# Reading a Nanobody Interface, Mutation by Mutation

The target is a DUF5348 domain-containing protein from Paenibacillaceae, and the sequence used here may be only one domain of it. The binder is a nanobody, a single antibody domain that usually meets its target through three loops, CDR1, CDR2 and CDR3, held on a framework. Residues are numbered sequentially along each chain, not by an antibody scheme.

Target sequence: MKSPKTTKATFILKYDNGIDRWGYPLDNEDWSKDYFHCGDVFLLKIGEQMLKCHIEMDNDWYIISGNQRFRLHPREHYEIIIL

Starting binder sequence: QVQLQESGGGLVQAGGSLRLSCAASGSTSSILIMGWYRQAPGKEREFVAGINIYGNTSYADSVKGRFTISRDNDTVYLQMNSLKPEDTAVYYCAAYAESEVRKSIVKLYWGQGTQVTVSS

Computed backbone of the complex, before any changes:
């Protein structure tokens, strides 16, 4: 009926304004988080596709995939897969 | 294209062990992550374990300490110990692999599944 849904294979990428970094909880524990550094690679889930990208900072936080650059919006949450 | 073939499922008593295998073929150099999902009747498919190309592993909370994922080249294994009736499900191998057309696009490939039944 509905498509199989992946769980725990994906994480929610969020902006942490207090330290000016993007990160994600490692599990359901509020105290366990991991944060990205420039050059870190992950998969961004967009609908049924996943985009291999890396994160960078140049005045704003961006992801780069191939030759395209996309600004990360601080109030948005993104579904990602950790490499 | 990536093809995945699972094996090693079967019937086992509670407390027992099974070892699942998943052999990948095709464009295996494009694989970034391999892993296992499971689906019990009437439930959604859920993540069990994954291993990336660097050897880093991840596990669902329900299987931590009991299941171990490992990799040898293009084959991944799931060692399942201390099995419980609630582990009964079809186990699917999965691979995240770069598209041959555009490497920035990653696709998810599935095997056909192998049944694991844990009797009490």
């Amino acid at each position: 009926m509905k498509s199989p849904k992946t769980t725990k294979a994906t994480f929610i990428l969020k902006y942490d304004n207090g330290i000016d970094r993007w990160g994600y909880p490692l599990d359901n524990e509020d105290w366990s988080k991991d944060y990205f550094h420039c050059g870190d690679v992950f998969l961004l889930k967009i609908g049924e596709q996943m985009l291999k990208c890396h994160i960078e900072m140049d005045n704003d936080w961006y992801i780069i995939s191939g030759n395209q650059r996309f600004r990360l919006h601080p109030r948005e949450h993104y579904e990602i897969i950790i490499l | 294209q990536v093809q995945l073939q699972e094996s090693g499922g079967g019937l086992v008593q509670a407390g027992g062990s099974l070892r699942l295998s998943c052999a990948a073929s095709g464009s295996t150099s494009s694989i970034l992550i391999m892993g296992w999902y499971r689906q019990a009747p009437g439930k959604e498919r859920e993540f069990v374990a994954g291993i990336n190309i660097y050897g880093n592993t991840s596990y669902a909370d329900s299987v931590k300490g009991r299941f171990t994922i490992s990799r040898d080249n293009d084959t991944v294994y799931l060692q399942m110990n201390s099995l419980k009736p609630e582990d009964t499900a079809v186990y699917y191998c999965a691979a995240y692999a770069e598209s041959e057309v555009r490497k920035s696009i990653v696709k998810l490939y599935w095997g056909q599944g192998t049944q694991v039944t844990v009797s009490s």

Every gain, loss or neutral effect described below is a computational estimate, and so is every structure. Whether any of these designs binds in reality is unknown.

## The starting pose

In the modelled complex, the binder's CDR1 residues Leu32 and Ile33 rest against the target's Leu83. Asn52 in CDR2 touches the same leucine, and its side chain hydrogen-bonds to the leucine's backbone. In CDR3, Tyr96 lies against the target's Met50 and Ile81, while Val106 contacts Leu43 and Met50. The backbones of Ser104 and Val106 pair with those of target Lys52 and Met50, and Glu98 forms a salt bridge with Lys52.

The framework takes part too. Tyr37, Arg45 and Phe47 cover a target stretch from Pro4 to Ala9. Asp61 forms a salt bridge with target Lys8, though target Asp27, of like charge, is also close.

## The far end of CDR3

Engineered into the working design, the L108A mutation is predicted to loosen binding to the target. Leu108 sits late in CDR3 and only grazes the target's Met50. With alanine there, the model no longer offers a pose it can be trusted on. So slight a contact does not explain the loss; the leucine may matter more inside the binder than at the interface. Leu108 stays.

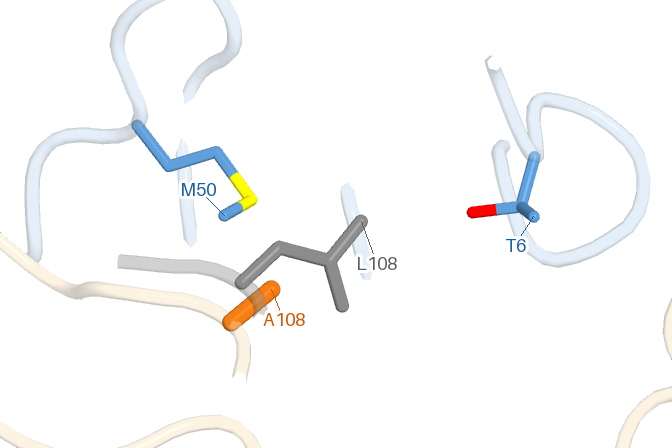
Close-up of L108A, with the old side chain in gray, the new one in orange, and target residues Thr6 and Met50 in blue. Throughout, dashed lines are the polar contacts of just the one model drawn; the discussion ignores those that don't recur across predictions.

## CDR1 and CDR2 around Leu83

The binder is now changed by N52S, in CDR2. What follows for predicted binding is a large enhancement, and Ser52 is carried forward. Asn52 touches target Leu83 and hydrogen-bonds to its backbone through the side chain. Ser52 keeps the touch but not the hydrogen bond. The pose shifts, and two CDR2 neighbors come into play: Tyr54 now contacts Leu83, and so does Asn56, whose side chain also bonds to that leucine's backbone. A plausible reading is that the smaller polar residue lets the rest of the loop come closer.

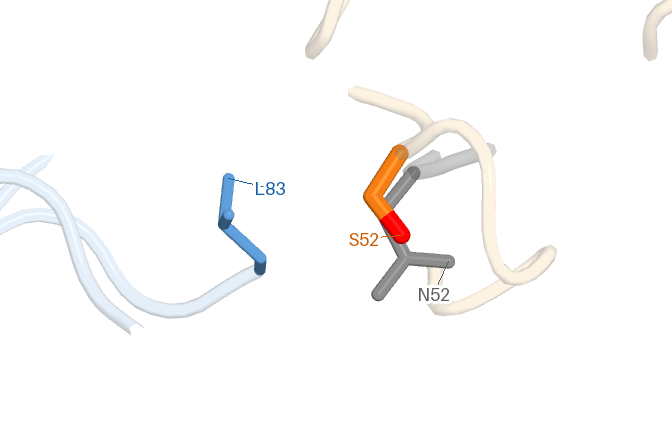
Close-up of N52S beside target residue Leu83.

Next comes I33Y, in CDR1. Carrying it, the complex with the target is computed to be about as stable as the working design, which stays as it was. Ile33 lies against target Ile81 and Leu83, and Tyr33 meets the same pair. The pose shifts a little, and neighboring Leu32 gains contact with target Lys52. Both side chains are large and mostly nonpolar, which probably explains why they are interchangeable here.

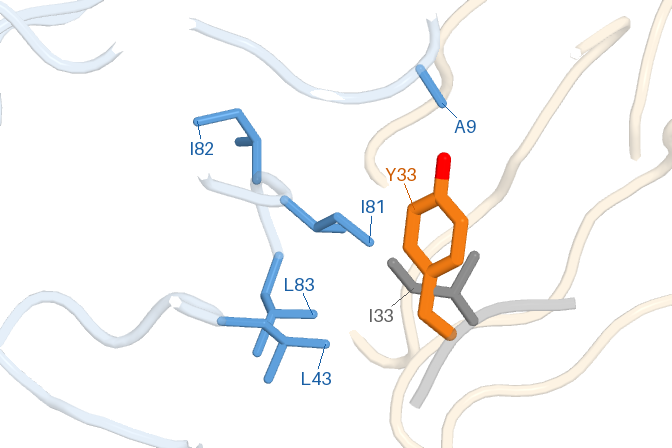
Close-up of I33Y near target residues Ala9, Leu43, Ile81, Ile82 and Leu83.

The following mutant joins three mutations, S52G/Y54H/V106L, two in CDR2 and one in CDR3. The predicted verdict is a badly impaired binder, so none is kept. Before the change, Ser52 and Tyr54 both touch target Leu83, while Val106 covers Leu43, Met50 and Lys52 and pairs with Met50 backbone to backbone. Afterwards the model finds no placement it can stand behind, so there are no new contacts to read. The three came together, and the loss cannot be pinned on any one of them.

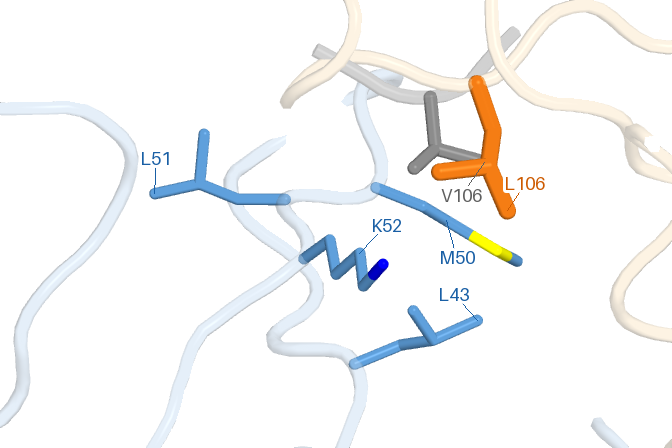
Close-up of V106L, with target residues Leu43, Met50, Leu51 and Lys52.

S52I tests the CDR2 position by itself. Engineered into the working design, it is predicted to loosen binding to the target severely, and Ser52 remains. Serine makes a modest contact with Leu83, and one might expect isoleucine to suit a leucine better. Instead the predicted pose becomes unreliable. Isoleucine is bulkier than serine and has no polar group, so the position probably has little tolerance for a large, greasy side chain.

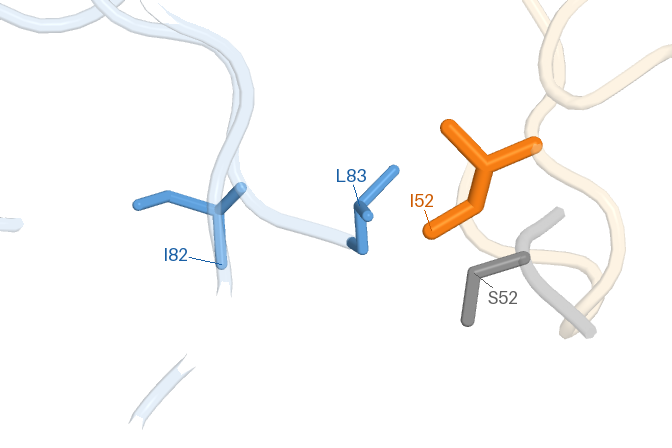
Close-up of S52I beside target residues Ile82 and Leu83.

## CDR3 alongside Lys52

The binder is changed by S104G, in CDR3. What follows for predicted binding is a clear enhancement, and Gly104 joins the working design. Ser104 pairs with target Lys52 through its backbone and touches Ser65 with its side chain. Gly104 gives up the Ser65 contact but keeps the backbone pairing. Nearby, Leu32 now reaches Lys52 and Lys103 reaches Gly66. Glycine has no side chain to accommodate, which may let the surroundings settle closer.

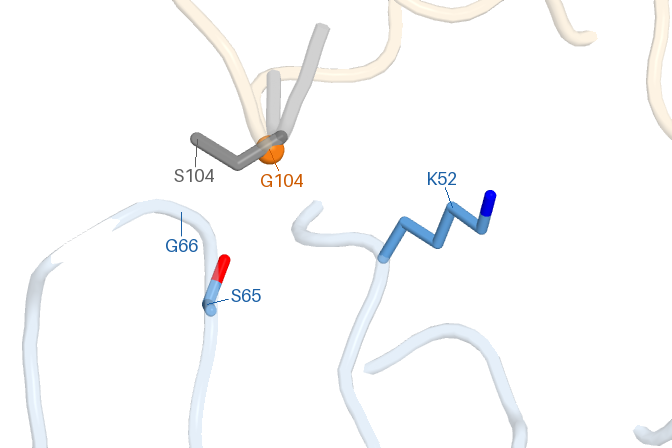
Close-up of S104G, with target residues Lys52, Ser65 and Gly66.

G104M goes the other way in size. Carrying it, the complex with the target appears far less stable than the working design in the predictions, and Gly104 stays. Met104 keeps the backbone pairing with Lys52 and even adds contacts with Ser65 and Gly66, while Glu98 gains a contact with Lys52. Lys103, however, loses its place against Gly66. More contact does not mean better binding here; the long side chain is probably too bulky for the space.

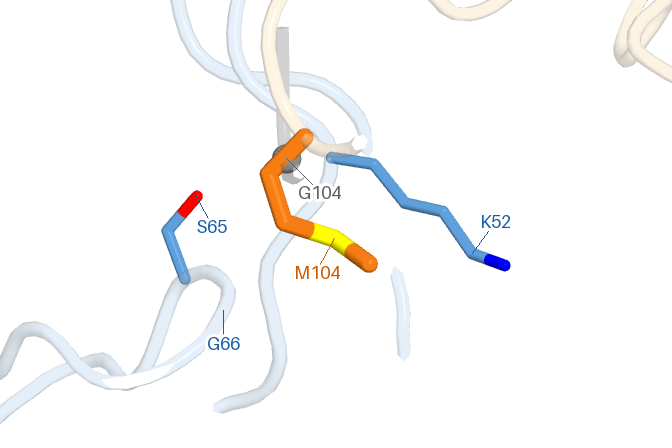
Close-up of G104M, with target residues Lys52, Ser65 and Gly66.

## Three loops changed together

The next mutant carries I33Y/S58T/K103P, one mutation in each CDR. The predicted verdict is an improved binder, by a clear margin, and all three are carried forward. Tyr33 meets target Ile81 and Leu83, just as Ile33 does. Ser58 only brushes Lys8, whereas Thr58 rests on Phe11, perhaps helped by threonine's extra methyl group. Lys103 touches Gly66, and Pro103 hardly does. Elsewhere, Asp61 now pairs with the backbone of target Thr6, and Val106 adds contact with Leu51. I33Y alone was neutral in an earlier background, but the other two mutations are never separated, so the credit belongs to the set.

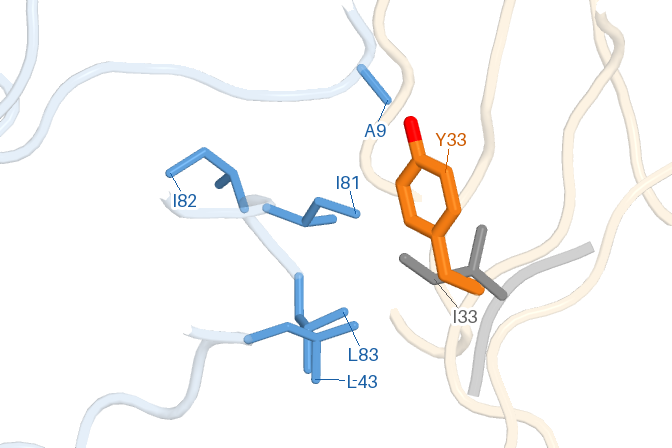
Close-up of I33Y, with target residues Ala9, Leu43, Ile81, Ile82 and Leu83.

## Position 96 in CDR3

Y96M is engineered into the working design and is predicted to preserve binding to the target; Tyr96 is retained. Tyrosine and methionine both cover the target's Leu43, Met50 and Ile81. The one recorded loss is elsewhere, where Asp61 no longer rests on Thr6. Against three nonpolar neighbors, a large, largely nonpolar side chain seems to be enough, aromatic or not.

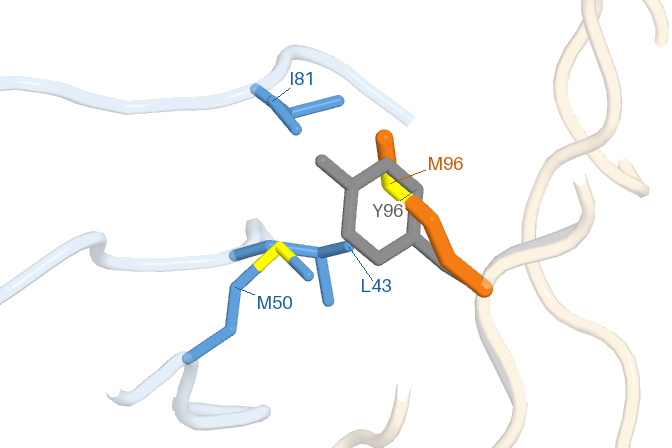
Close-up of Y96M against target residues Leu43, Met50 and Ile81.

The same position is then changed by Y96W. What follows for predicted binding is no net effect, and Tyr96 again stays. Tryptophan covers the same three target residues. Its extra size brings no additional contact, which fits the unchanged prediction.

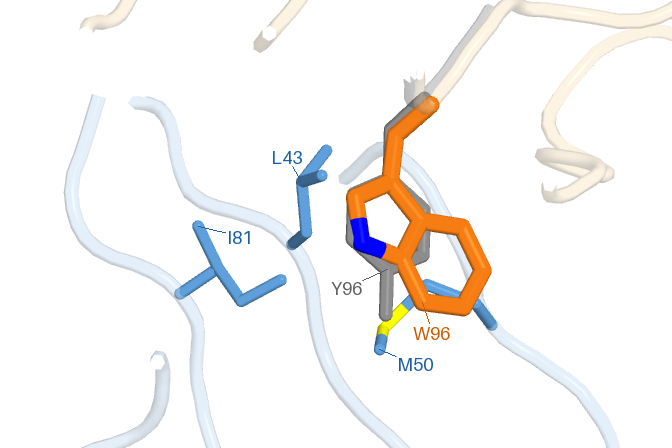
Close-up of Y96W against target residues Leu43, Met50 and Ile81.

## Position 33 in CDR1, alone and in company

Carrying Y33N, the complex with the target is predicted to be far less stable than the working design, so Tyr33 is kept. Tyr33 lies firmly against target Ile81 and Leu83, but Asn33 merely skims them and Ile82. Asp61 also loses its backbone pairing with Thr6. Asparagine is smaller and more polar, a poor match for a nonpolar patch.

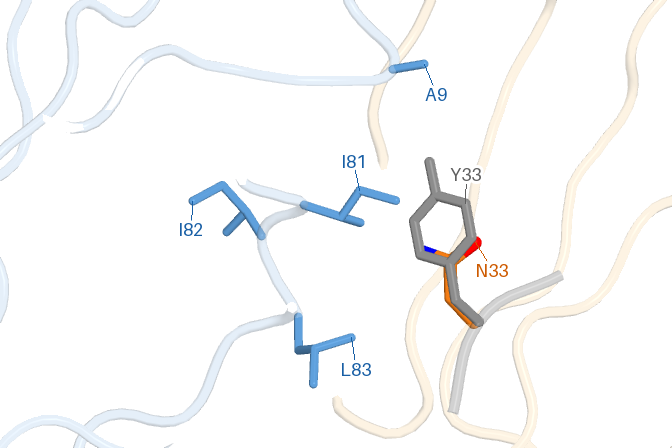
Close-up of Y33N near target residues Ala9, Ile81, Ile82 and Leu83.

Y33F removes only the tyrosine's hydroxyl group. The predicted verdict is an equivalent binder, and the working design is unchanged. Phe33 keeps Ile81 and Leu83 and adds Ala9, while framework Phe47 gains a backbone pairing with target Thr7. The hydroxyl therefore appears dispensable, and the ring's nonpolar surface probably does the work.

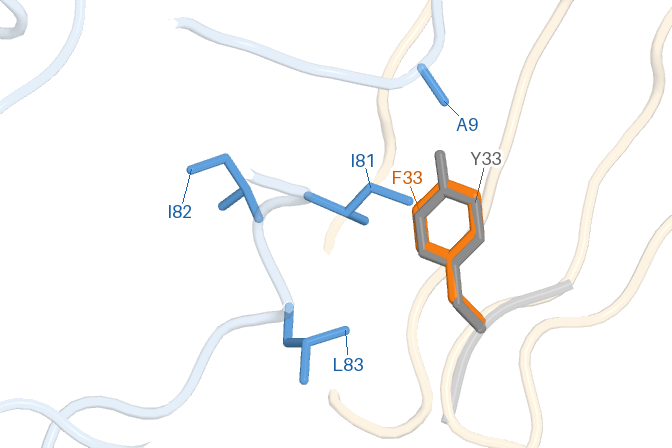
Close-up of Y33F near target residues Ala9, Ile81, Ile82 and Leu83.

Y33D/Y54W/G104F changes all three CDRs. Engineered into the working design, the set is predicted to loosen binding to the target greatly, and it is dropped. Asp33 gains a salt bridge with target Lys8 and still touches Leu83, but gives up Ile81. Trp54 keeps Leu83 and adds Val41; Phe104 keeps the Lys52 pairing and adds Leu51. The pose shifts, and contacts disappear elsewhere: Phe47 with Ala9, Thr58 with Phe11, and Asp61 with the backbone of Thr6. The new contacts evidently do not compensate, though the set does not reveal which mutation costs most.

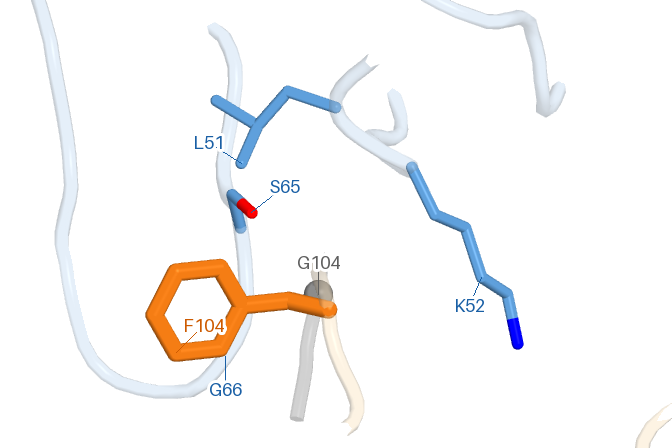
Close-up of G104F, with target residues Leu51, Lys52, Ser65 and Gly66.

Another set, Y33F/Y96R/G104L, changes the binder in CDR1 and CDR3. What follows for predicted binding is severe impairment, and the working design stands. No dependable pose emerges. Y33F is neutral alone, so suspicion falls on the other two: arginine would bring charge to the nonpolar surroundings of Tyr96, and leucine would bring bulk to Gly104. The set cannot divide the blame between them.

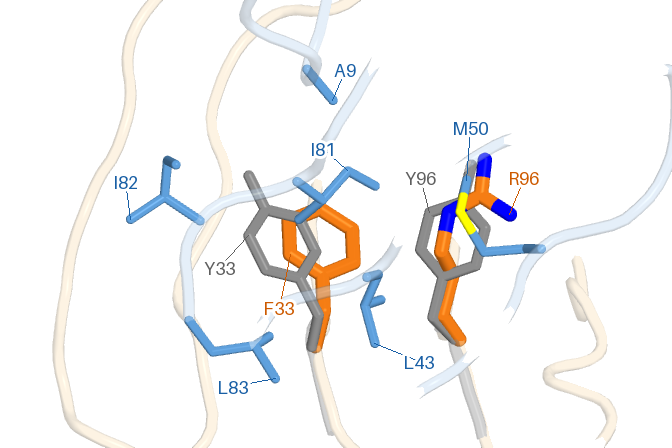
Close-up of Y96R and Y33F, laid onto the earlier design's pose, with target residues Ala9, Leu43, Met50, Ile81, Ile82 and Leu83.

## Backbone pairing and the edge of CDR2

N56S/T58R/V106P places two mutations in CDR2 and one in CDR3. Carrying them, the complex with the target appears much less stable than the working design, again by prediction, and all are set aside. Asn56 by now only skims Ile82 and Leu83, Thr58 rests on Phe11, and Val106 covers Leu43, Met50, Leu51 and Lys52 while pairing with Met50's backbone. The mutant has no reliable pose. Proline lacks the backbone hydrogen other residues carry, so V106P may endanger that pairing, but its share is not isolated.

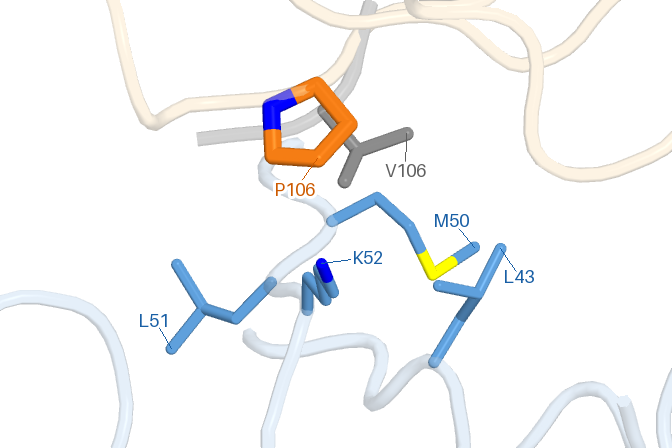
Close-up of V106P, laid onto the earlier design's pose, with target residues Leu43, Met50, Leu51 and Lys52.

Y54A trims one CDR2 side chain. The predicted verdict is an equivalent binder, and Tyr54 remains. Tyrosine rests on target Leu83, and alanine scarcely reaches it. Losing this contact costs nothing noticeable, perhaps because other binder residues also cover Leu83.

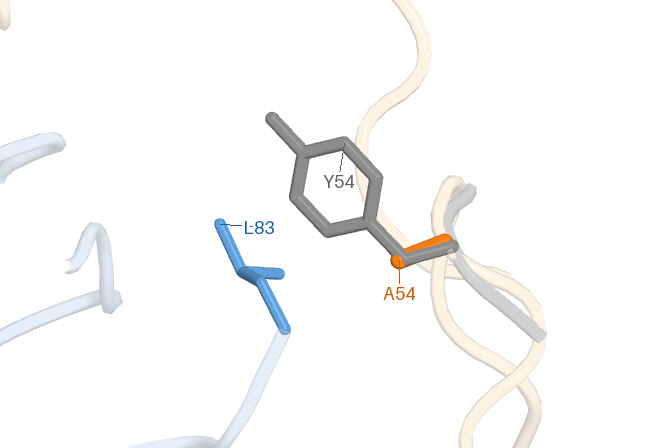
Close-up of Y54A beside target residue Leu83.

Y96G/G104Y/I105P alters three CDR3 positions. Engineered into the working design, it is predicted to loosen binding to the target drastically, and it is not adopted. Tyr96 covers Leu43, Met50 and Ile81, Gly104 pairs with Lys52, and Ile105 touches Gln49. With all three replaced, the model gives no credible pose. Glycine would remove the whole side chain at 96, but the contributions remain entangled.

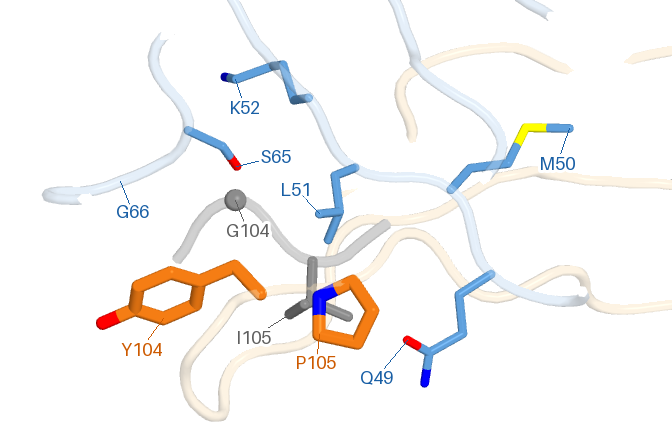
Close-up of I105P and G104Y, with target residues Gln49, Met50, Leu51, Lys52, Ser65 and Gly66.

The best design overall is therefore the one carrying N52S, S104G, I33Y, S58T and K103P, predicted to bind far better than the start.

Final binder sequence: QVQLQESGGGLVQAGGSLRLSCAASGSTSSILYMGWYRQAPGKEREFVAGISIYGNTTYADSVKGRFTISRDNDTVYLQMNSLKPEDTAVYYCAAYAESEVRPGIVKLYWGQGTQVTVSS

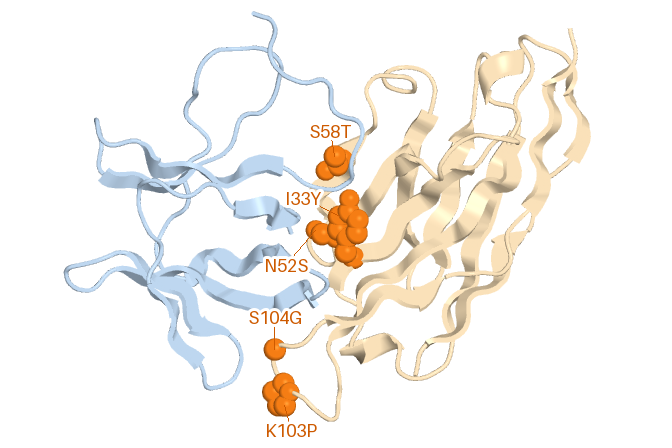
The whole final complex, with the target in pale blue, the binder in pale orange, and the side chains that differ from the start as orange spheres.

## What this target wants from a binder

The predictions favor a binder that covers the target's nonpolar patch with large, mostly nonpolar side chains. At position 33, isoleucine, tyrosine and phenylalanine all serve against Ile81 and Leu83, while asparagine fails; aspartate fails too, but only in company. At position 96, tyrosine, methionine and tryptophan are equivalent over Leu43, Met50 and Ile81. Arginine and glycine appear there only in failing sets, so caution is sensible rather than proven.

Other positions favor restraint. Position 52 does best with small, polar serine, and isoleucine is strongly disfavored. Position 104 does best with glycine: methionine alone is costly, and every set with a larger residue there fails. Its backbone pairing with Lys52 persists even in poor mutants, so that pairing alone is not sufficient.

Val106 is worth keeping for its nonpolar contacts and its pairing with Met50, although leucine and proline were tried there only in combination. Leu108 also merits keeping, for reasons the contacts do not show. Tyr54 is a freer choice, since alanine does as well. Threonine at 58 and proline at 103 belong to a successful set, but their separate value is unknown. The salt bridges from Glu98 to target Lys52 and from Lys64 to target Asp27 suit their opposite charges, yet neither was tested by mutation.

The broader lesson is to judge a side chain by its fit, not by how many neighbors it touches.